Engineer: The target is a YbaK/EbsC family protein from Bacteroidaceae.

Target sequence: MEPPYKLILEKLEELEIPILKAFHEPIMTVEDGESVAQALNVRPSKCVLASSRKREFVLIMADGKRQLPLKKISEQIGCSRLSFASSDDLKKMLNTMAGAVSPLGLMFDCDKKVSFVIDKSILNQQYVLCHPNENSSTLKIKTLDLLNRFLPGIDHPDYITFE

Starting minibinder: QSARAIAVVFDGAAVARLEDLDVVIILRLGKNMSPRELEIMKELLKDSDFVEYLVRKAERLDDKGVSPADIARAAREVLEEAIKKKKQ

In silico complex, binder last:
């Protein structure tokens, strides 16, 4: 079976979504991620999976400098209290690991159990950086291509914004 | 048709770019690089044959299913060896 990295790239090619593909040593720290973002001339972002005791899952993408407002997000979408998901849940829900979380992993949420929530400030960026479920590669993708082509193309079109 | 590039980040700075990039190799070089080594690196990154060698190596490794981590490590080793050869 092909690694998730290859499957994601194949889907992007199938959808004819232009990307810039970067190879780099594993991102282990915040500073590592900021260096990659600087090299690609995109503002750093963070992407985390959150879960509730009721097994509600929320993928959150936000500006890298921001504290994630889990309580505000759970109230806005009407789910139970959120906390950061386990590494087991990252593997089960998104087929990924810590340090490689991104909206591209929604491709593996076949049952559509993960809600995608995105910081409104990221919608103002022309490009976003996404890991293809691999912490040694980063893709630079137009924000609108991610939201309006990739997500519908994997039958996961809905997203919710927060401020 | 697509341009090839190597971006090397030293202390948070990018040092090489080409237009119409499809693939980028990003190497984070530590604070141990001397000014002389940095100058040598800049000269190597202006050498189109050297840049093409690194990018094609990364592409071939990727086609063979080598992990992105091993691709990045291989690129670092080639660059560091080339710097050392230019020093002495």
């Amino acid at each position: 079976m092909e690694p998730p990295y290859k499957l994601i790239l194949e889907k992007l090619e199938e959808l004819e979504i232009p990307i810039l593909k970067a190879f780099h040593e594993p991102i282990m720290t915040v500073e590592d991620g900021e260096s990659v973002a600087q090299a690609l001339n995109v503002r750093p972002s963070k992407c985390v999976l959150a879960s509730s005791r009721k097994r509600e899952f929320v993928l959150i993408m936000a500006d890298g400098k921001r504290q994630l407002p889990l309580k505000k997000i759970s109230e806005q979408i009407g789910c139970s209290r959120l906390s950061f998901a386990s590494s087991d849940d990252l593997k089960k829900m998104l087929n990924t690991m810590a340090g490689a979380v991104s909206p591209l992993g929604l491709m593996f949420d076949c049952d559509k159990k993960v809600s995608f929530v995105i910081d409104k400030s990221i919608l103002n960026q022309q490009y976003v950086l996404c890991h293809p479920n691999e912490n040694s590669s980063t893709l630079k993708i137009k924000t609108l291509d991610l939201l309006n082509r990739f997500l519908p193309g994997i039958d996961h079109p809905d997203y919710i914004t927060f401020e | 048709q697509s341009a090839r590039a190597i971006a090397v980040v030293f202390d948070g700075a990018a040092v090489a770019r080409l237009e119409d990039l499809d693939v980028v190799i990003i190497l984070r070089l530590g604070k141990n690089m001397s000014p002389r080594e940095l100058e040598i690196m800049k000269e190597l990154l202006k050498d189109s044959d050297f840049v093409e060698y690194l990018v094609r190596k990364a592409e071939r490794l990727d086609d063979k299913g080598v992990s992105p981590a091993d691709i990045a490590r291989a690129a670092r080793e080639v660059l560091e060896e080339a710097i050392k050869k230019k020093k002495q």

Analyst: All structures and binding changes here are computed predictions, with nothing measured in the lab.

Engineer: The first variant is V24L. The binder's Val24 touches the target's Leu20 and Ala22, and its backbone hydrogen-bonds to Lys21 and Phe23. What does leucine do?

Analyst: It ranks worse than the starting design. Leu24 keeps the backbone bonds and reaches the target's Leu40, but gives up Leu20. Valine, branched close to the backbone, probably suits this paired strand better.

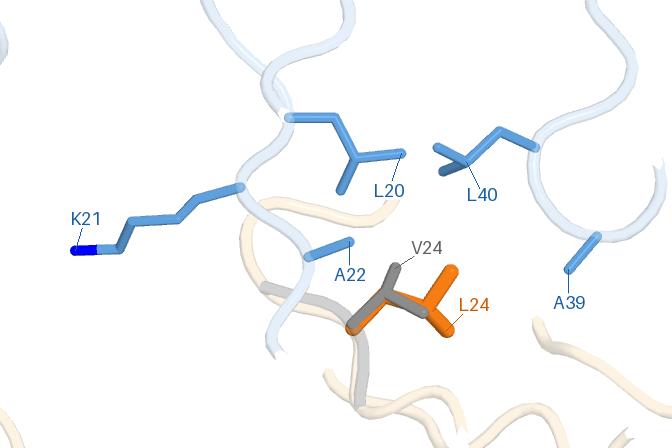
V24L near the target's Leu20, Ala22 and Leu40, with the old side chain gray, the new one orange and target residues blue. The close-ups each come from a single predicted structure, whose polar contacts are dashed; the description keeps to bonds found in a majority of the models.

Engineer: What about D62E with A72F? In the binder's helices, Asp62 hydrogen-bonds to the target's Tyr5, forms a salt bridge with Lys21 and touches Phe23. Ala72 meets His24 and Glu25.

Analyst: Predicted affinity falls. Glu62 retains the salt bridge but loses Tyr5 and Phe23, while Phe72 adds contact with Phe23. The binder's Arg28 also loses its hydrogen bonds to the target backbone. The larger side chains may disturb the fit, though either could be responsible.

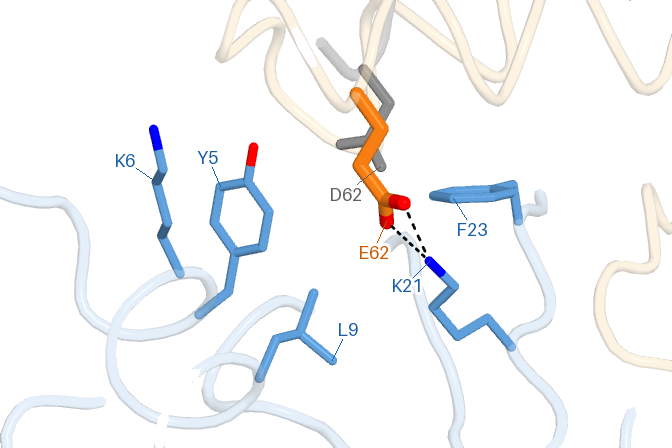
D62E with the target's Tyr5, Lys21 and Phe23.

Engineer: Next is I26V with A72L. The binder's Ile26 lies against the target's Ala22, Val36, Ala39 and Leu40, and Ala72 against His24 and Glu25.

Analyst: This pair ranks far worse. Leu72 has the same neighbors as alanine, but Val26 loses Ala22, Val36 and Leu40 while picking up His24. An underfilled hydrophobic patch is a plausible cause, although the replacements are not separated.

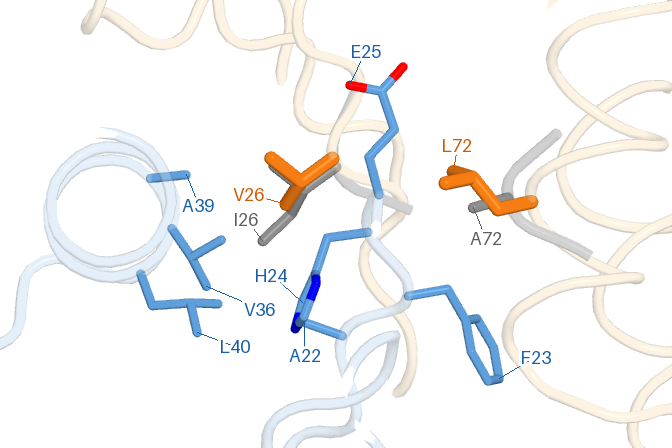
I26V and A72L among the target's Ala22, His24, Glu25, Val36, Ala39 and Leu40.

Engineer: And R28T? Arg28, on the same binder strand, makes a salt bridge with the target's Asp32, touches Ser35 and hydrogen-bonds to the backbone of Glu25 and Pro26.

Analyst: Threonine lowers predicted affinity. It only grazes Glu25, and seems to lack both the reach and the charge to engage Asp32.

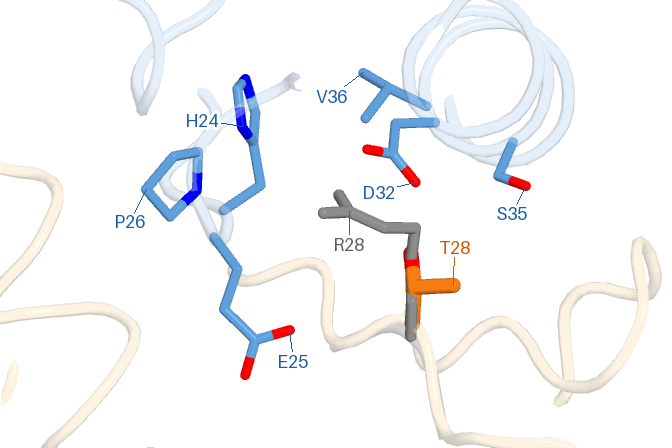
R28T beside the target's Glu25, Pro26, Asp32 and Ser35.

Engineer: Suppose we combine R17K and V24D. The binder's Arg17 has no lasting target contact, while Val24 pairs with the target strand beside Leu20 and Ala22.

Analyst: That ranks worse. Lys17 stays clear of the target, Asp24 loses the strand pairing, and the binder moves, with its Ala5 now making a backbone bond to the target's Ile19. Placing a charge against a hydrophobic surface is the likelier problem.

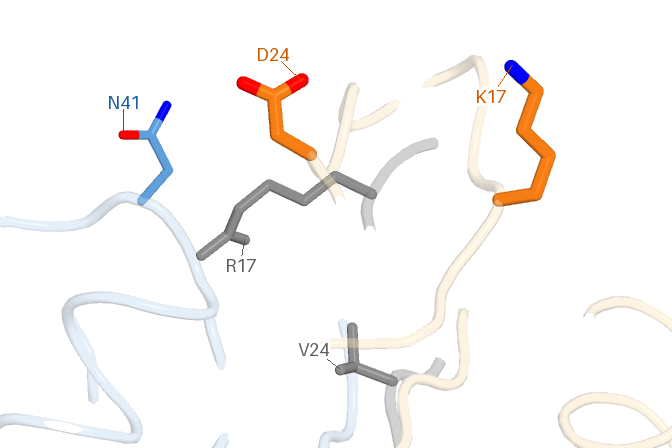
V24D and R17K, with the old binder laid onto the new pose and the target's Asn41 drawn.

Engineer: How does R28K fare, given arginine's salt bridge to the target's Asp32 and its bonds to the target backbone?

Analyst: The ranking is essentially unchanged, and the starting design remains the current lead. Lys28 keeps only the salt bridge. Set beside threonine, this suggests that a long, positive side chain matters more than the extra hydrogen bonds.

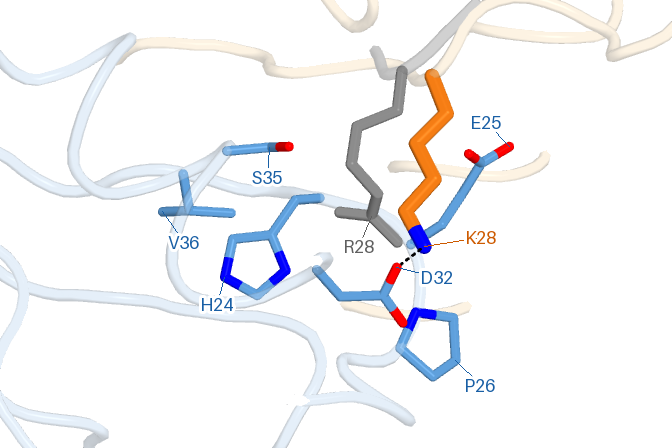
R28K near the target's Glu25, Pro26 and Asp32.

Engineer: Then A13F. Ala13 sits on the binder's second strand, without any steady target contact.

Analyst: Predicted affinity rises sharply, making this the current lead. Phe13 rests against Ser35 on a target helix, and the binder's Ile25 now meets the target's Phe23. The ring probably covers surface that alanine cannot reach. The gain comes even though the binder's Ile26 loses Val36 and Arg28 loses its bonds to the target backbone.

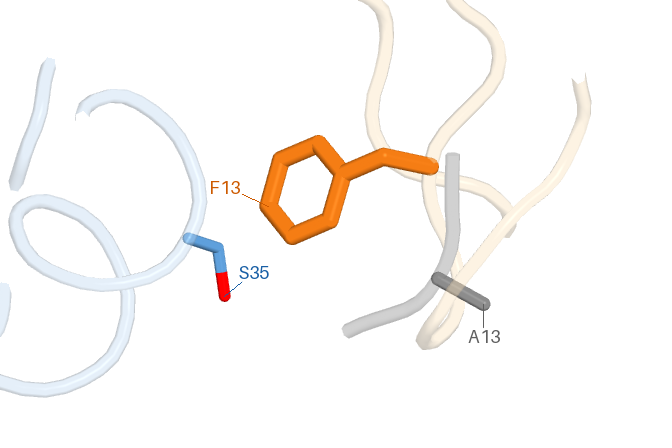
A13F by the target's Ser35, with the old binder laid onto the new pose.

Engineer: On that design, consider R28Y with G65V. Arg28 still pairs with the target's Asp32, and Gly65, in a binder loop, just brushes Tyr5 and Lys6.

Analyst: It ranks far worse than the current lead. Tyr28 makes a backbone hydrogen bond to Glu25 but no salt bridge, and Val65 finds no steady partner. Losing the charge may hurt, as may stiffening a glycine loop.

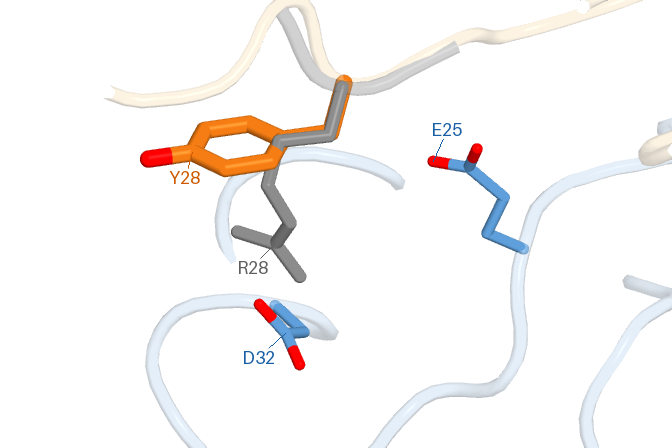
R28Y with the target's Glu25 and Asp32.

Engineer: What of V23M with V24A? The binder's Val23 touches the target's Phe23. Val24 makes its backbone bonds and now contacts Leu20, Ala22 and Leu40.

Analyst: There is a large fall in predicted affinity. The binder docks in another arrangement, with Met23 by the target's Asn41 and Ala24 out of steady contact. Removing both valines probably undermines the strand pairing.

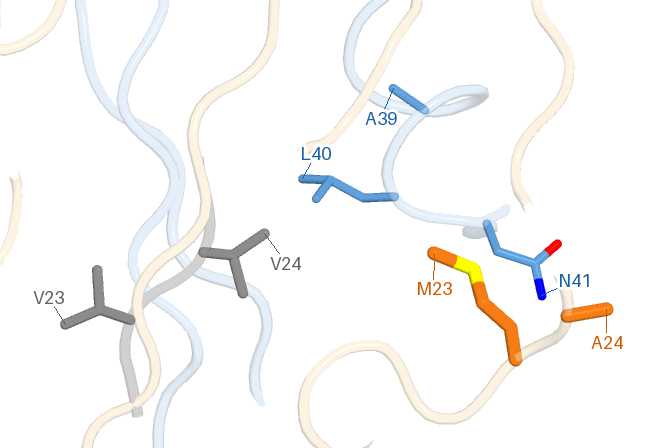
V24A and V23M near the target's Ala39, Leu40 and Asn41, with the old binder laid onto the new pose.

Engineer: Both Ile25 and Ile71 of the binder lean on the target's Phe23. What happens with I25Y and I71F?

Analyst: The variant ranks far worse. Both rings still touch Phe23, but the binder's Asp62 loses it, Phe10 leaves the target's Gln38, and Phe13 leaves Ser35. Despite some new contacts elsewhere, the added bulk may crowd Phe23 and lever the binder off the target helix.

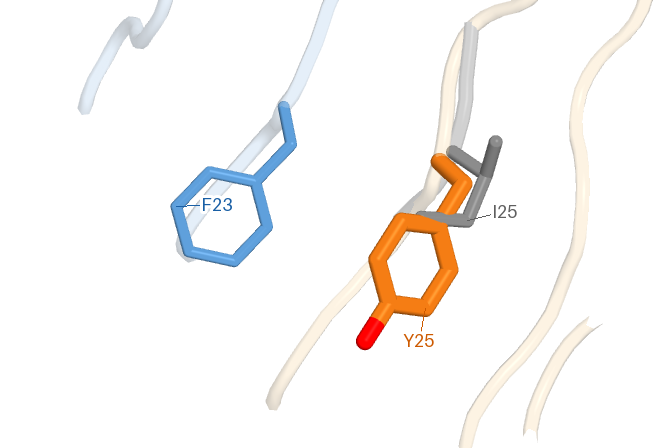
I25Y beside the target's Phe23.

Engineer: Take F10W. Phe10, on the binder's first strand, contacts the target's Gln38 and Ala39.

Analyst: Predicted affinity holds about level, so the current lead stays. Trp10 keeps Gln38 but not Ala39. The site apparently tolerates a larger ring without rewarding it.

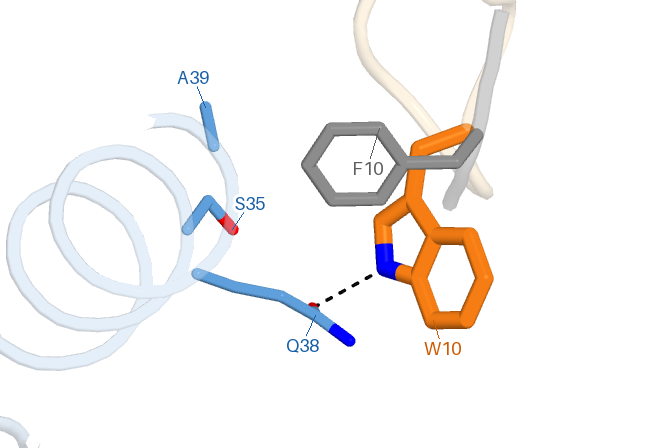
F10W with the target's Ser35, Gln38 and Ala39.

Engineer: And L27N? The binder's Leu27 has only glancing contact with the target's Glu25.

Analyst: It ranks far worse, and the binder shifts on the target. Asn27 skims Glu25 just as leucine does, so the contacts don't explain the result. Perhaps leucine supports the binder's own fold in a way a polar residue cannot.

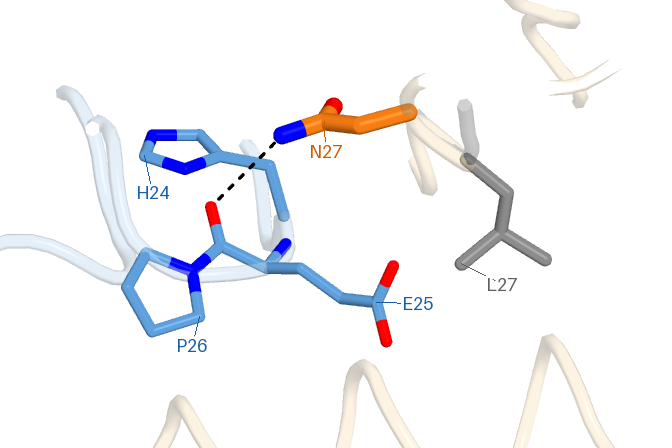
L27N near the target's His24, Glu25 and Pro26.

Engineer: How about V23W with D62W? Both binder residues touch the target's Phe23, and Asp62 has its salt bridge to Lys21.

Analyst: Predicted affinity falls steeply. Trp23 contacts Lys21 and Phe23, and Trp62 contacts Tyr5, Leu9 and Phe23, but the salt bridge is gone. Crowding or the lost charge could each outweigh the extra hydrophobic contact.

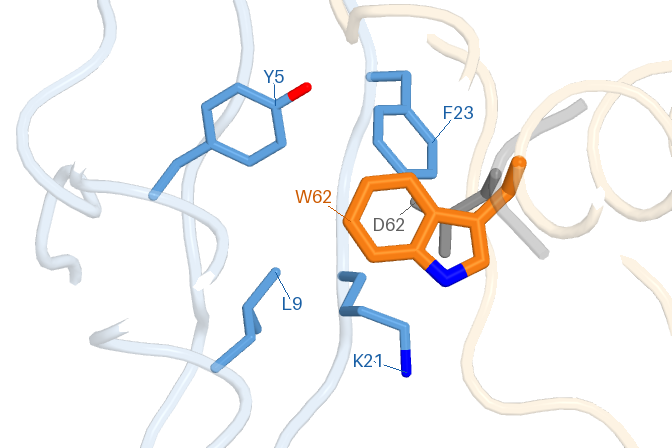
D62W among the target's Tyr5, Leu9, Lys21 and Phe23.

Engineer: Now V24F with R28F. The binder's Val24 nestles against the target's Leu20, Ala22 and Leu40, and Arg28 pairs with Asp32.

Analyst: This ranks far worse. Phe24 touches only the target's Phe23, and Phe28 loses the salt bridge. The strand slides, so the binder's Val23 and Ile25 now make the backbone bonds to Lys21. The ring may be too large for valine's site, though both replacements could contribute.

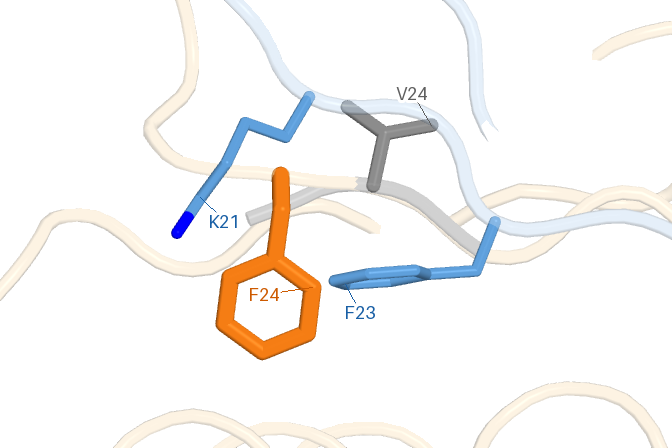
V24F near the target's Lys21 and Phe23, with the old binder laid onto the new pose.

Engineer: What does D22F do? Asp22, in the loop before that binder strand, touches the target's Leu20 and makes a backbone bond with Lys21.

Analyst: Predicted affinity goes down. Phe22 lies against Lys21 and Phe23, while the binder's Leu21 and Val23 take over the backbone bonds to Lys21. The ring seems to favor a new position that pulls the strands out of their original alignment.

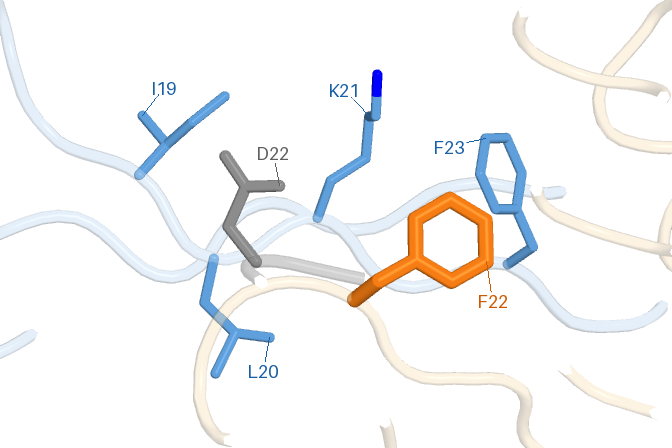
D22F with the target's Leu20, Lys21 and Phe23.

Engineer: And D22E with L27R? Asp22 has that backbone bond to the target's Lys21, and Leu27 is at the fringe of Glu25.

Analyst: Together they rank far worse, with the binder settling in a different orientation. Glu22 has no steady contact, and Arg27 merely brushes Gln38. The asparagine result makes the loss of Leu27 a suspect, but Glu22 may share the cost.

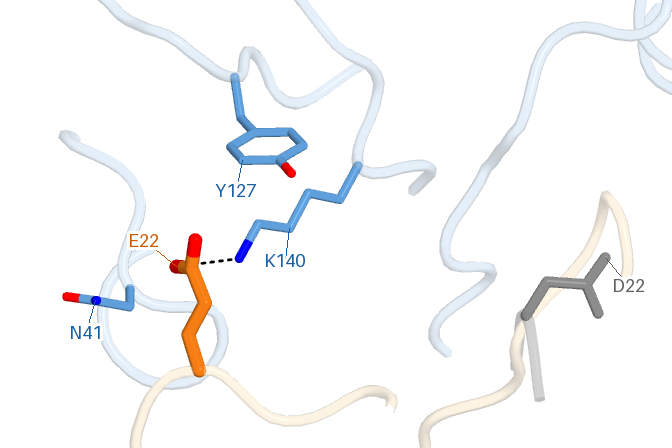
D22E with the target's Asn41, Tyr127 and Lys140, and the old binder laid onto the new pose.

Engineer: Consider F10Y with D22P. The binder's Phe10 meets the target's Gln38 and Ala39, while Asp22 touches Leu20 and bonds to Lys21.

Analyst: This ranks better, and both replacements join A13F in the current lead. Tyr10 keeps Gln38, and Pro22 preserves the backbone bond to Lys21. The binder's Phe13 extends its contact to Gln38 and Ala39, and Val15 reaches Ala39. Proline may steady the loop, or tyrosine may help Phe13 settle against the helix; neither can be credited alone.

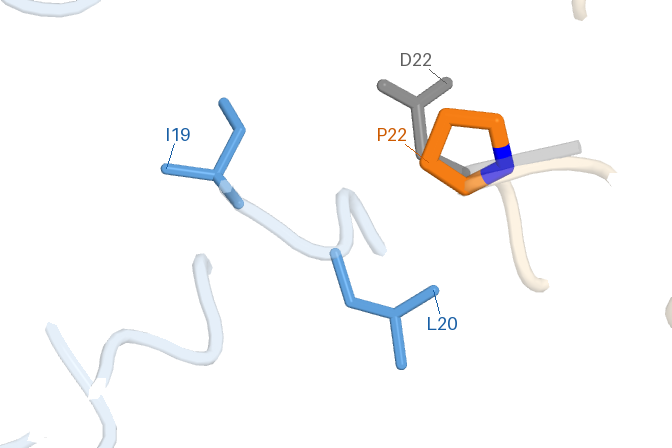
D22P beside the target's Ile19 and Leu20.

Engineer: What about A69R? Ala69, in the binder's third helix, lightly touches the target's Glu134 and Ser136.

Analyst: The ranking hardly moves, so the replacement is not kept. Arg69 lies against Pro26 and forms no salt bridge with Glu134, which may be why the charge adds little.

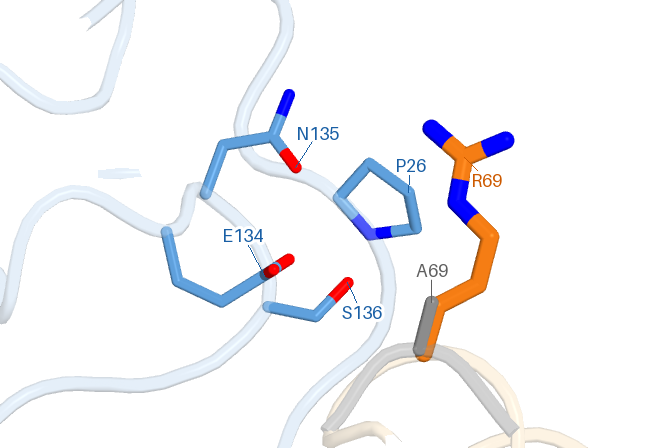
A69R near the target's Pro26, Glu134 and Ser136.

Engineer: Which design is best overall?

Analyst: The one carrying F10Y, A13F and D22P, which ranks far better than the start and has a confidently predicted interface.

Final sequence: QSARAIAVVYDGFAVARLEDLPVVIILRLGKNMSPRELEIMKELLKDSDFVEYLVRKAERLDDKGVSPADIARAAREVLEEAIKKKKQ

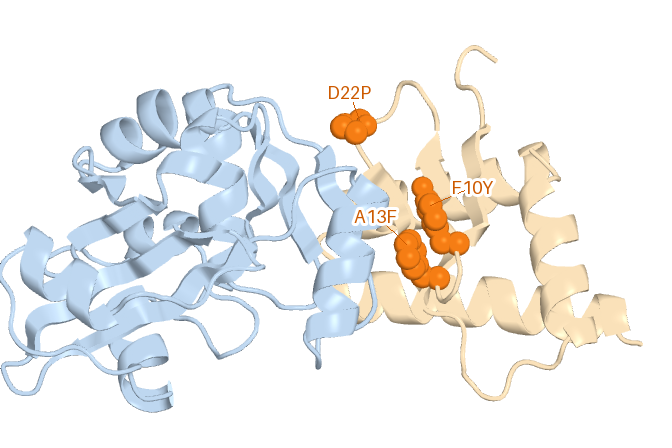
The final complex, with the target pale blue, the binder pale orange and side chains that differ from the start as orange spheres.

Engineer: So what does this target want from a binder?

Analyst: The predictions favor a binder strand paired with the backbone of the target's Lys21 and Phe23. Its side chains should be hydrophobic and moderate in size: Val24 against Leu20, Ala22 and Leu40, and Ile26 against Val36, Ala39 and Leu40. The binder's Val23, Ile25, Pro68 and Ile71 surround the target's Phe23.

The clearest single gain is an aromatic ring at binder position 13, covering the target helix at Ser35, Gln38 and Ala39. Tyr10 and Pro22 are favored as a pair. Charges complete the interface, with arginine or lysine at position 28 for the target's Asp32, and Asp62 for Lys21. Arg76 also pairs with the target's Glu25, though no variant tests it.

The predictions argue against replacing Val24, removing the positive charge at 28, making Leu27 polar, putting phenylalanine at 22, or crowding the target's Phe23 with large rings. Some of these warnings rest on paired replacements, so the share of each remains uncertain.